# Designing a minibinder for a bacterial (2Fe-2S)-binding protein

The target was a bacterial (2Fe-2S)-binding domain-containing protein, and the sequence used may represent just one of its domains. The site was a mixed surface of loops, strands and helices.

Target sequence: MLNIVHMTVNGKEVELAVDPRESLLETLRNRLGLTSVKKGCEVGECGACTVLVDGEAIDSCIYLTMWAEGRSIMTVEGLKGPNGELSPIQKAFIEEAAVQCGFCTPGLIMTAVEIVGTGKRYNRDELRKLISGHLCRCTGYENILNAMERIVEETYKVVGK

Starting minibinder, 63 residues: PSAQYRRHRRMREITILMVNILEDSGDKERVLRIIRDAEEKEGLGKYEEFRKSSRYARRVINQ

Backbone model:
Amino acid sequence: MLNIVHMTVNGKEVELAVDPRESLLETLRNRLGLTSVKKGCEVGECGACTVLVDGEAIDSCIYLTMWAEGRSIMTVEGLKGPNGELSPIQKAFIEEAAVQCGFCTPGLIMTAVEIVGTGKRYNRDELRKLISGHLCRCTGYENILNAMERIVEETYKVVGK
Amino acid sequence: PSAQYRRHRRMREITILMVNILEDSGDKERVLRIIRDAEEKEGLGKYEEFRKSSRYARRVINQ
Repeated sequence: MLNIVHMTVNGKEVELAVDPRESLLETLRNRLGLTSVKKGCEVGECGACTVLVDGEAIDSCIYLTMWAEGRSIMTVEGLKGPNGELSPIQKAFIEEAAVQCGFCTPGLIMTAVEIVGTGKRYNRDELRKLISGHLCRCTGYENILNAMERIVEETYKVVGK
Repeated sequence: PSAQYRRHRRMREITILMVNILEDSGDKERVLRIIRDAEEKEGLGKYEEFRKSSRYARRVINQ
């Protein structure tokens, strides 16, 4: 029996009939064409499929689409400005050389959005722990941490502290 | 394991449980017992994701 799901994806209302066993990863990639959401391990270990569900970083491969009923989903496609501008978070990853093959990058960006959303200031060791659910084979994690530190510091300054 | 690993592991357990229940829904009494045990013994009733799937499973069984 198919299940009707009402969710918001990147600010747009979506209504889909899905099998209750379908993963959010499959729905986002295959039904909605949101290919920034990468299919990696599919068992919740690599983080390449990370998206935000109501602001929380979730491995979409182990999240059933029916669970997204009434919730708001964000993927990297939702971060661009009205003129296709890159977000400050995406710019930081590029400028700190935290991107090579780009496979792990969308998931890490989503985790960065979650971290910024807390409004808290994190040191490098805390950031290392917060990104530990992401596997990246193409970069050294040091450049990723440089980008993350920059992102947190820039956000903290804007918030007025 | 980190707090992030524990959270993802718990979600994975719920996903596996609910997929198995939905594939084997022909035994109504067994499915209801599995759902009840997960709520009471494993504490999964506090997770909205679990409640959404269990509501669906109960609806399917009662048809």

In each round, a script made one or two mutations in the best design so far. Every structure and outcome here came from computational prediction rather than measurement.

## Round 1: Y56N

Y56N replaced an aromatic residue in the binder's third helix with a small amide. The starting design had no reliable position on the target, so the tyrosine's partners were unknown. The predicted effect on binding was neutral. The variant could not be placed either, and it was not kept.

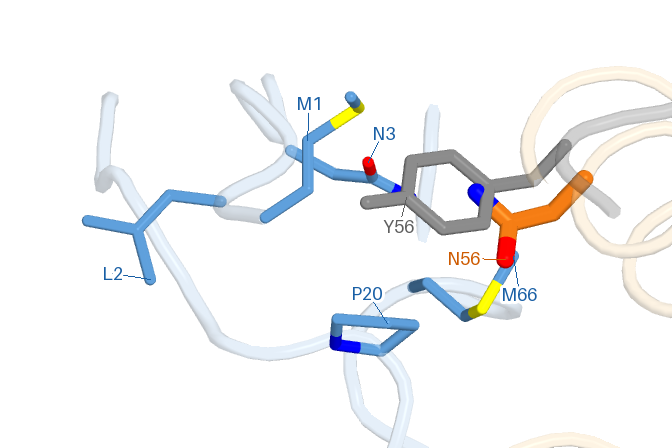
Y56N, with the old side chain in gray, the new one in orange, and target residues M1, L2, N3, P20 and M66 in blue. Each close-up shows one of several predicted models, with close polar atoms joined by dashes; the discussion ignores those that don't recur across predictions.

## Round 2: R12E and V19D

R12E and V19D put two acids into helix 1, at positions with no established contacts. In this variant, predicted binding was weaker than in the starting design. Its placement remained uncertain, so contacts could not explain the loss, and neither mutation could be singled out.

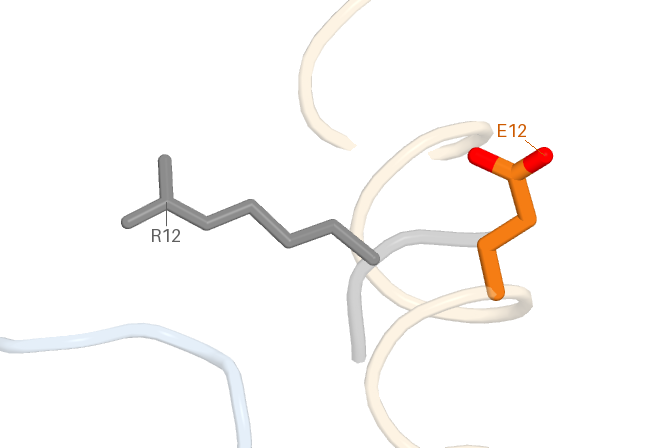
R12E, with the old binder laid onto the new pose and no target residue close enough to draw.

## Round 3: L22D

L22D exchanged a helix 1 leucine, also without known partners, for aspartate. The result was a predicted loss of binding. No dependable complex emerged, but aspartate is charged and a poor helix former, so it may have unsettled the binder itself.

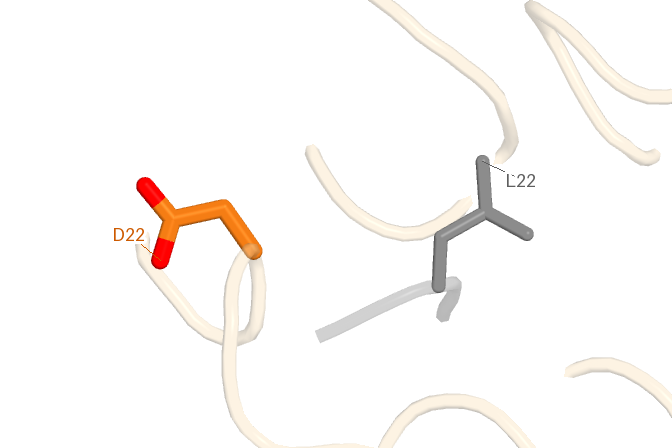
L22D, with the old binder overlaid on the new pose and no target residue near enough to show.

## Round 4: Q4G

Q4G removed a side chain near the start of helix 1, where contacts were still undefined. Compared with the starting design, it produced about equivalent predicted binding. Glycine made no consistent contact with the target, and the starting sequence stayed.

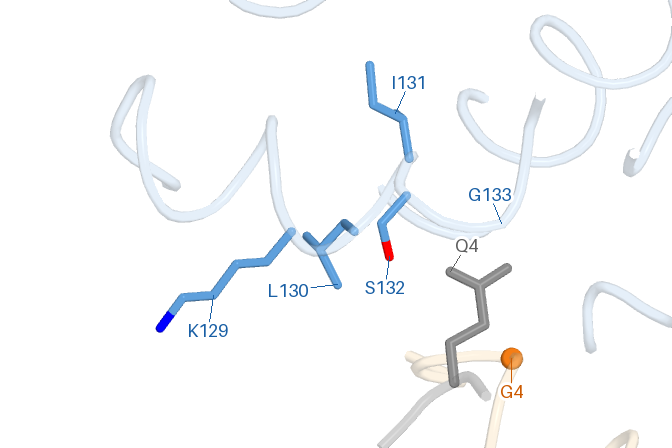
Q4G beside target residues K129, L130, I131, S132 and G133.

## Round 5: H8N

H8N replaced a helix 1 histidine, as yet without assigned partners, with asparagine. Evaluated for binding, the mutation was predicted to be favorable, and it was carried forward.

The binder now had a defined position. Its N8 hydrogen-bonded to the side chain and backbone of target D59 and rested against D59 and I62. An amide can donate hydrogen bonds to a carboxylate, which may have helped locate the helix.

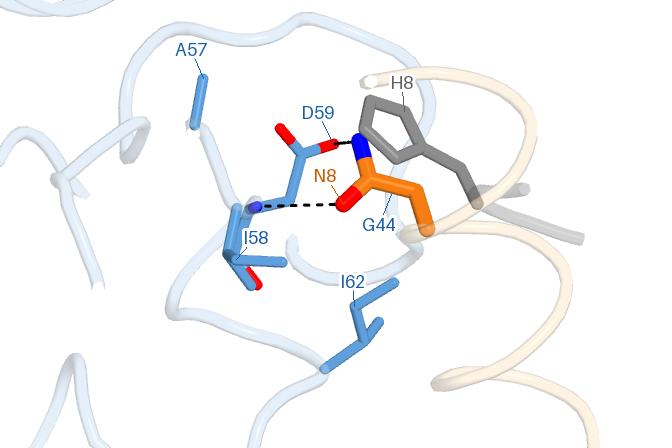
H8N among target residues G44, A57, I58, D59 and I62.

## Round 6: Q4K

Q4K put a positive charge where glutamine had hydrogen-bonded to target T50, D59 and T111 and leaned on A57. Modelled binding was stronger than in the best design so far, and Q4K was kept.

Lysine only grazed target T50, D59, G133 and H134. Binder R12 gained packing against target I62, while binder R7 lost its salt bridge to target E114 and N8 gave up some contact with D59. These contacts did not readily explain the gain.

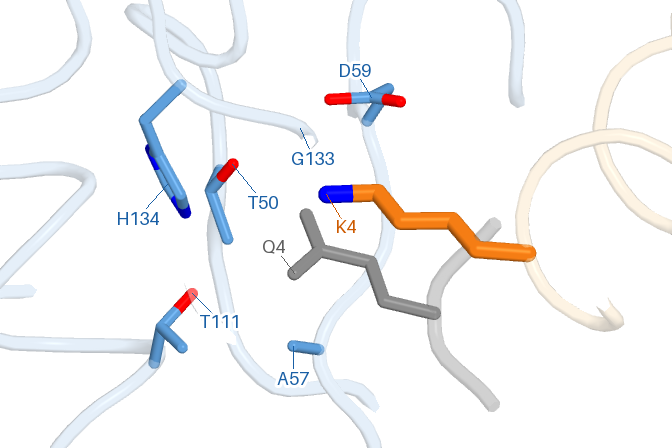
Q4K with target residues T50, A57, D59, T111, G133 and H134.

## Round 7: E49D and K52N

E49D and K52N shortened two helix 3 side chains that both lay against target W67. Binder E49 had also formed a salt bridge with target R71 and a backbone hydrogen bond to W67, while K52 had hydrogen-bonded to the target backbone at W67 and E69.

The result was a large predicted loss, and the binder could no longer be placed reliably. The shorter side chains may have fallen short of their partners, though the two effects were not separated.

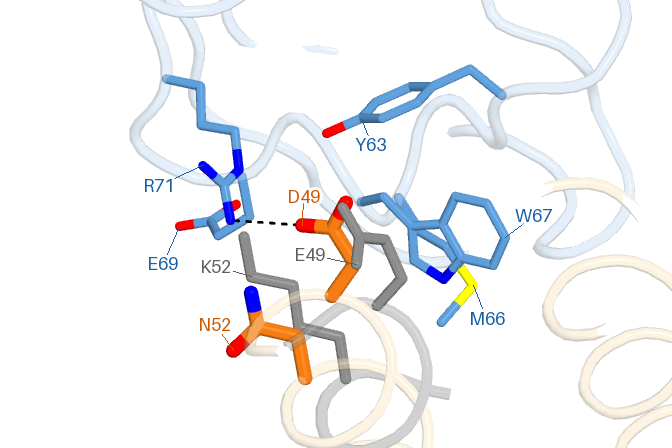
E49D and K52N near target residues Y63, M66, W67, E69 and R71.

## Round 8: N8H and Y56F

N8H restored the original histidine, and Y56F removed a hydroxyl group. Binder N8 had hydrogen-bonded to target D59 and the G44 backbone and touched I62. Binder Y56 had sat against target M1, N3 and P20, with a hydrogen bond to the M1 backbone. Together, the mutations produced far tighter predicted binding, and both were carried forward.

The binder shifted on the target. H8 nestled against target I58, I62 and Y63, and F56 added M66 to the tyrosine's packing partners. Binder K4 took over from R7, forming a salt bridge with target E56, hydrogen-bonding to the A57 backbone and touching I58. Better nonpolar packing in the new pose may explain the gain, but neither mutation can take sole credit.

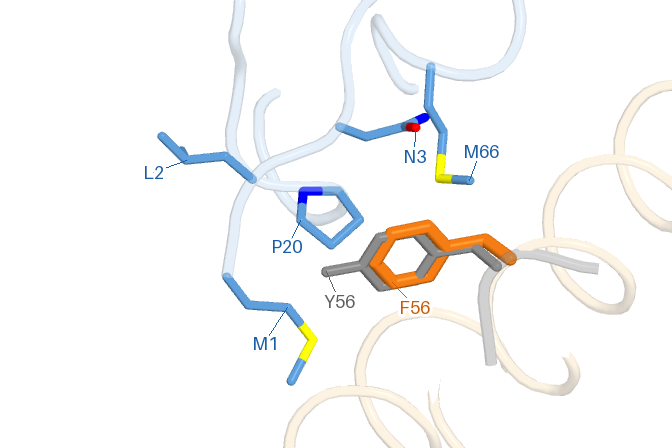
Y56F with target residues M1, L2, N3, P20 and M66.

## Round 9: K4Y and F56Q

K4Y replaced the lysine paired with target E56, and F56Q replaced the ring lying on target M1, N3, P20 and M66. The prediction for binding was strongly unfavorable.

Y4 touched target A57 and I58 and hydrogen-bonded to D59, but the salt bridge was gone. Q56 retained only P20 and M66, and binder Y5 and E49 lost contacts too. The missing charge, the polar amide on a greasy patch, or both could have been responsible.

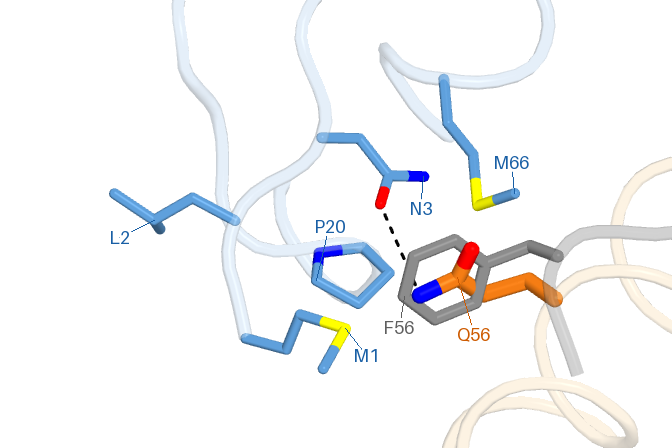
F56Q with target residues M1, L2, N3, P20 and M66.

## Round 10: R12L

R12L removed the charge from a helix 1 residue resting on target I62 and L64. Predicted binding was about as strong as in the best design so far, so arginine stayed. Leucine touched the same pair, suggesting that arginine's hydrocarbon stem was the useful part.

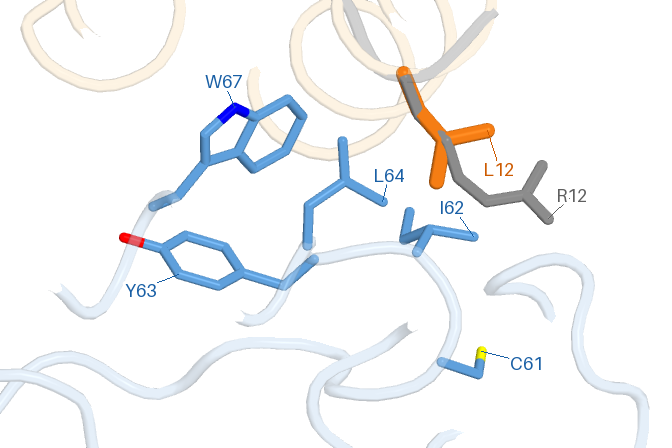
R12L beside target residues C61, I62, Y63, L64 and W67.

## Round 11: L22E

L22E introduced an acid where leucine had only brushed target M1. The result was a large loss in predicted binding, with no trustworthy placement. So slight a contact hardly explained this; leucine may instead have supported the binder's own fold.

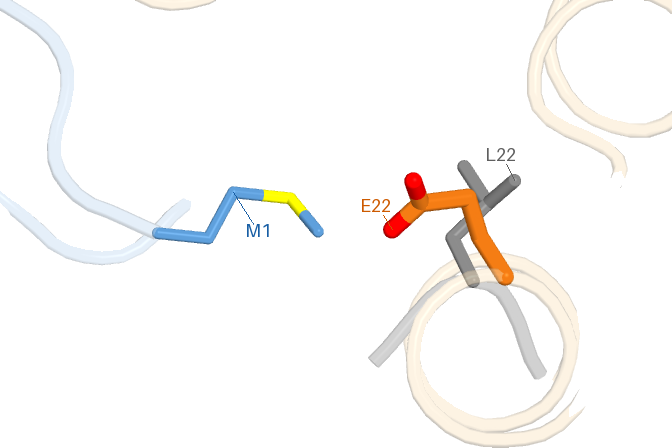
L22E near target M1.

## Round 12: R12M and R59A

R12M and R59A removed two binder arginines, the first lying against target I62 and L64, the second skimming target N3 from helix 3. The pair produced far looser predicted binding, and the binder's position became uncertain. The old contacts offered no clear explanation, and this round alone could not assign the blame.

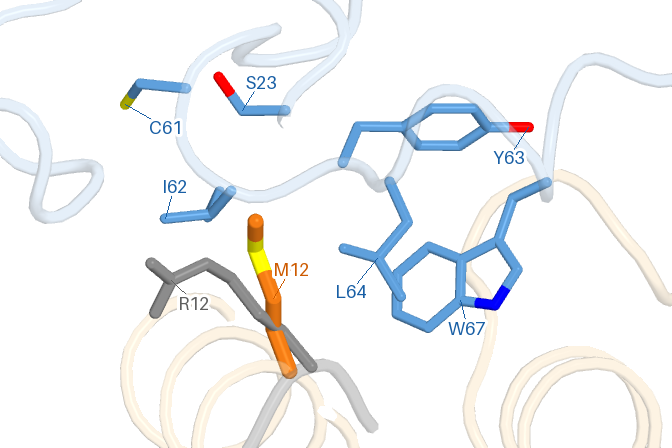
R12M with target residues S23, C61, I62, Y63, L64 and W67.

## Round 13: S54V

S54V changed a helix 3 serine that had no persistent target contact. Its computed effect on binding was neutral, and it was not kept. Valine found no partner either, as expected outside the interface, although binder R59 gained a hydrogen bond to target N3.

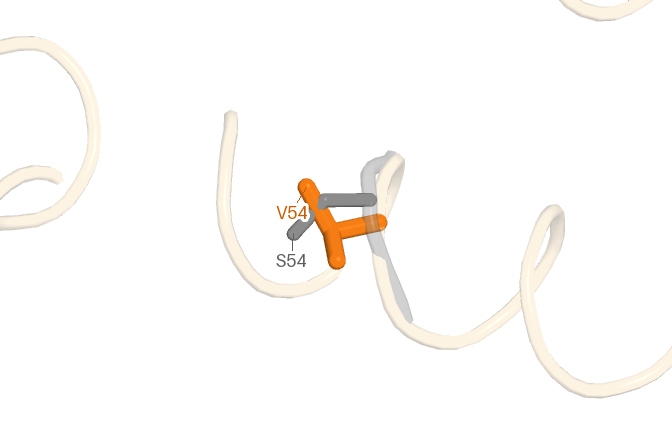
S54V, with no target residue close enough to draw.

## Round 14: E49V and F56I

E49V replaced the glutamate that hydrogen-bonded to target Y63, paired with R71 and lay against Y63 and W67. F56I replaced the ring on target M1, N3, P20 and M66. Modelled binding was about as strong as in the best design so far, which stayed unchanged.

V49 kept the packing and the backbone hydrogen bond to W67, while I56 held N3 and M66. Other binder residues may have compensated, since E48 picked up the R71 salt bridge and V19 reached M1.

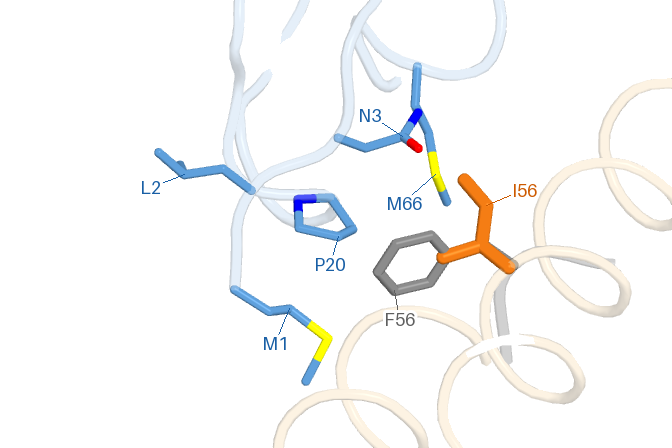
F56I with target residues M1, L2, N3, P20 and M66.

## Round 15: H8M

H8M put a flexible, nonpolar side chain where histidine had met target I58, I62 and Y63. The predicted result was parity in binding, so histidine stayed. Methionine kept those partners and added W67, while binder K4 and E49 lost some contact. In this pose, position 8 appeared to serve mainly as packing.

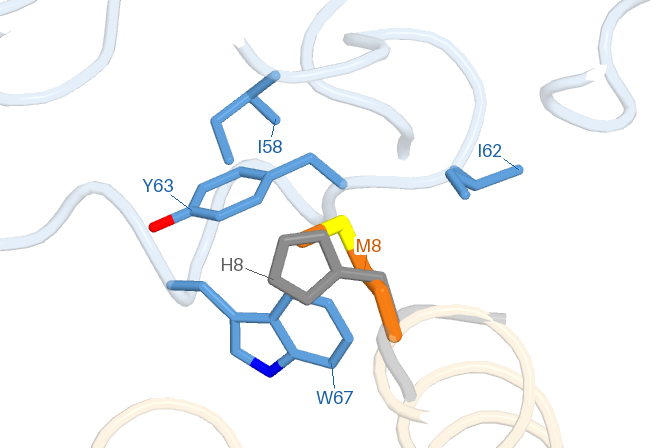
H8M among target residues I58, I62, Y63 and W67.

## Round 16: K52I and F56I

K52I and F56I placed two isoleucines in helix 3. Binder K52 had touched target W67 and hydrogen-bonded to the W67 and E69 backbone, close to the like charge of R71; F56 had covered the patch around target M1 and M66. The pair produced roughly equivalent predicted binding and was not adopted.

I52 lay against target M66 and W67, and I56 against N3 and M66. New packing and relief from charge repulsion may have offset the lost hydrogen bonds.

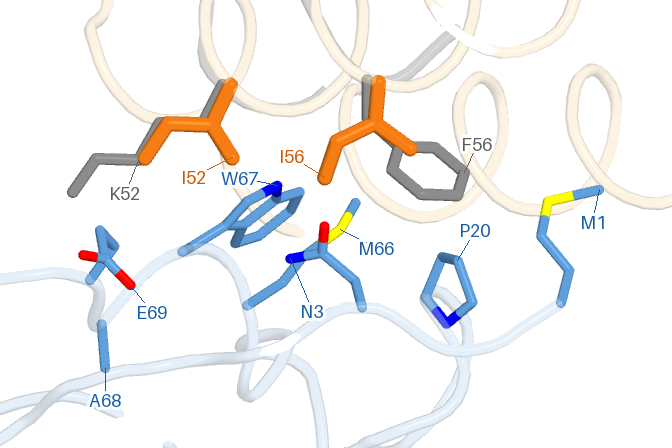
K52I and F56I with target residues including N3, P20, M66, W67 and E69.

## Round 17: R12M

R12M, this time alone, replaced the arginine on target I62 and L64. The prediction for binding was neutral, and arginine was retained. Methionine preserved both contacts, as leucine had. That pointed to R59A, or the combined removal of both arginines, as the cause of the loss in round 12.

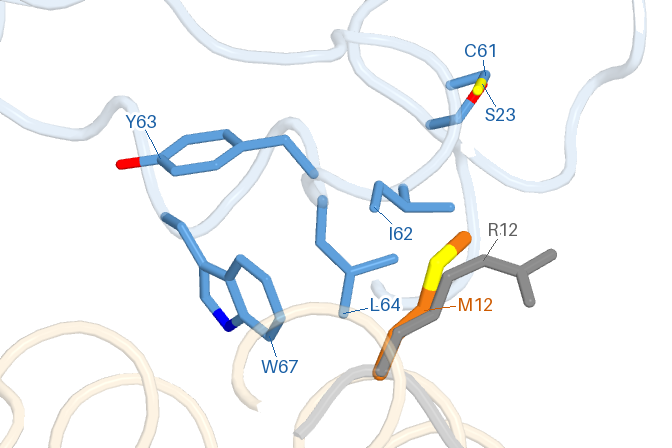
R12M beside target residues S23, C61, I62, Y63, L64 and W67.

## Round 18: L22N

L22N swapped the leucine grazing target M1 for an uncharged amide. Predicted binding was far weaker than in the best design so far, and the binder lost its defined position. Aspartate, glutamate and asparagine had now all done harm here, suggesting that the problem was losing a hydrophobic side chain rather than simply adding charge.

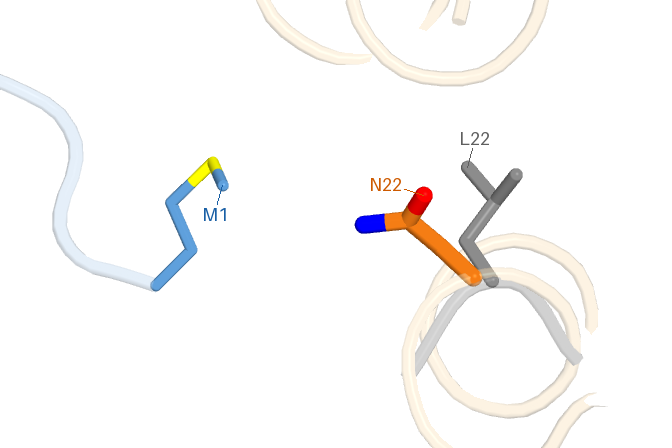
L22N near target M1.

## Round 19: E39I

E39I replaced a helix 2 glutamate that had no lasting contact with the target. The computed result was parity in binding, and the mutation was not kept. Isoleucine also stayed out of the interface, which probably explained the lack of effect.

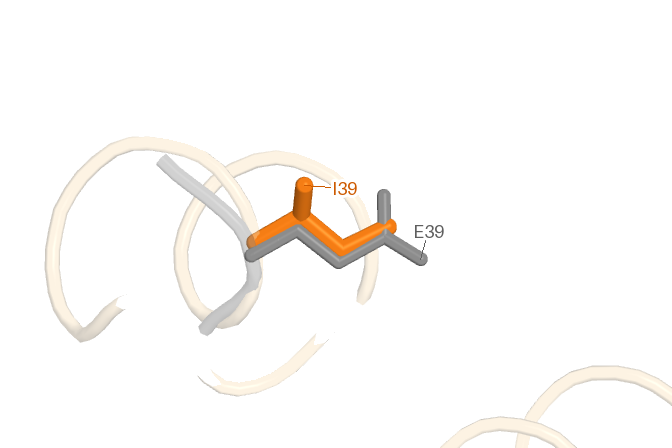
E39I, with no target residue near enough to show.

## What this target wants from a binder

The best design overall came from round 8, with a confidently modelled interface and far better predicted binding than the start. Because H8N was reversed, it differed from the starting sequence only by Q4K and Y56F.

Final sequence: PSAKYRRHRRMREITILMVNILEDSGDKERVLRIIRDAEEKEGLGKYEEFRKSSRFARRVINQ

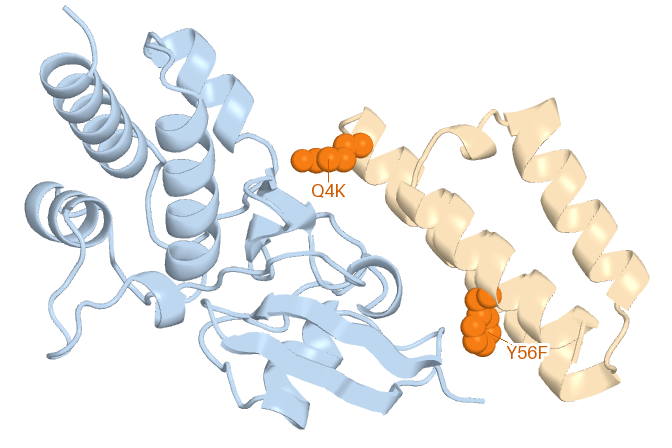
The final complex, with the target in pale blue, the binder in pale orange and the side chains changed by Q4K and Y56F as orange spheres.

The predictions favored an interface built from helices 1 and 3. On helix 1, they favored lysine at position 4, opposite target E56, and side chains able to pack on the target's I58, I62, Y63 and L64: histidine or methionine at 8, and arginine, leucine or methionine at 12. Binder Y5 also met target I62, and N20 and E23 made polar contacts with target R21, though these positions were never varied.

On helix 3, they favored a hydrophobic residue at 56, facing target M1, P20 and M66, and packing against target W67 from positions 49 and 52. Phenylalanine, glutamate and lysine filled those roles, but valine at 49 or isoleucine at 52 did about as well alongside isoleucine at 56.

The predictions argued against polar replacements for binder L22, despite its minimal contact with the target. They also disfavored four pairs: E49D with K52N, K4Y with F56Q, R12M with R59A and, in the starting design, R12E with V19D.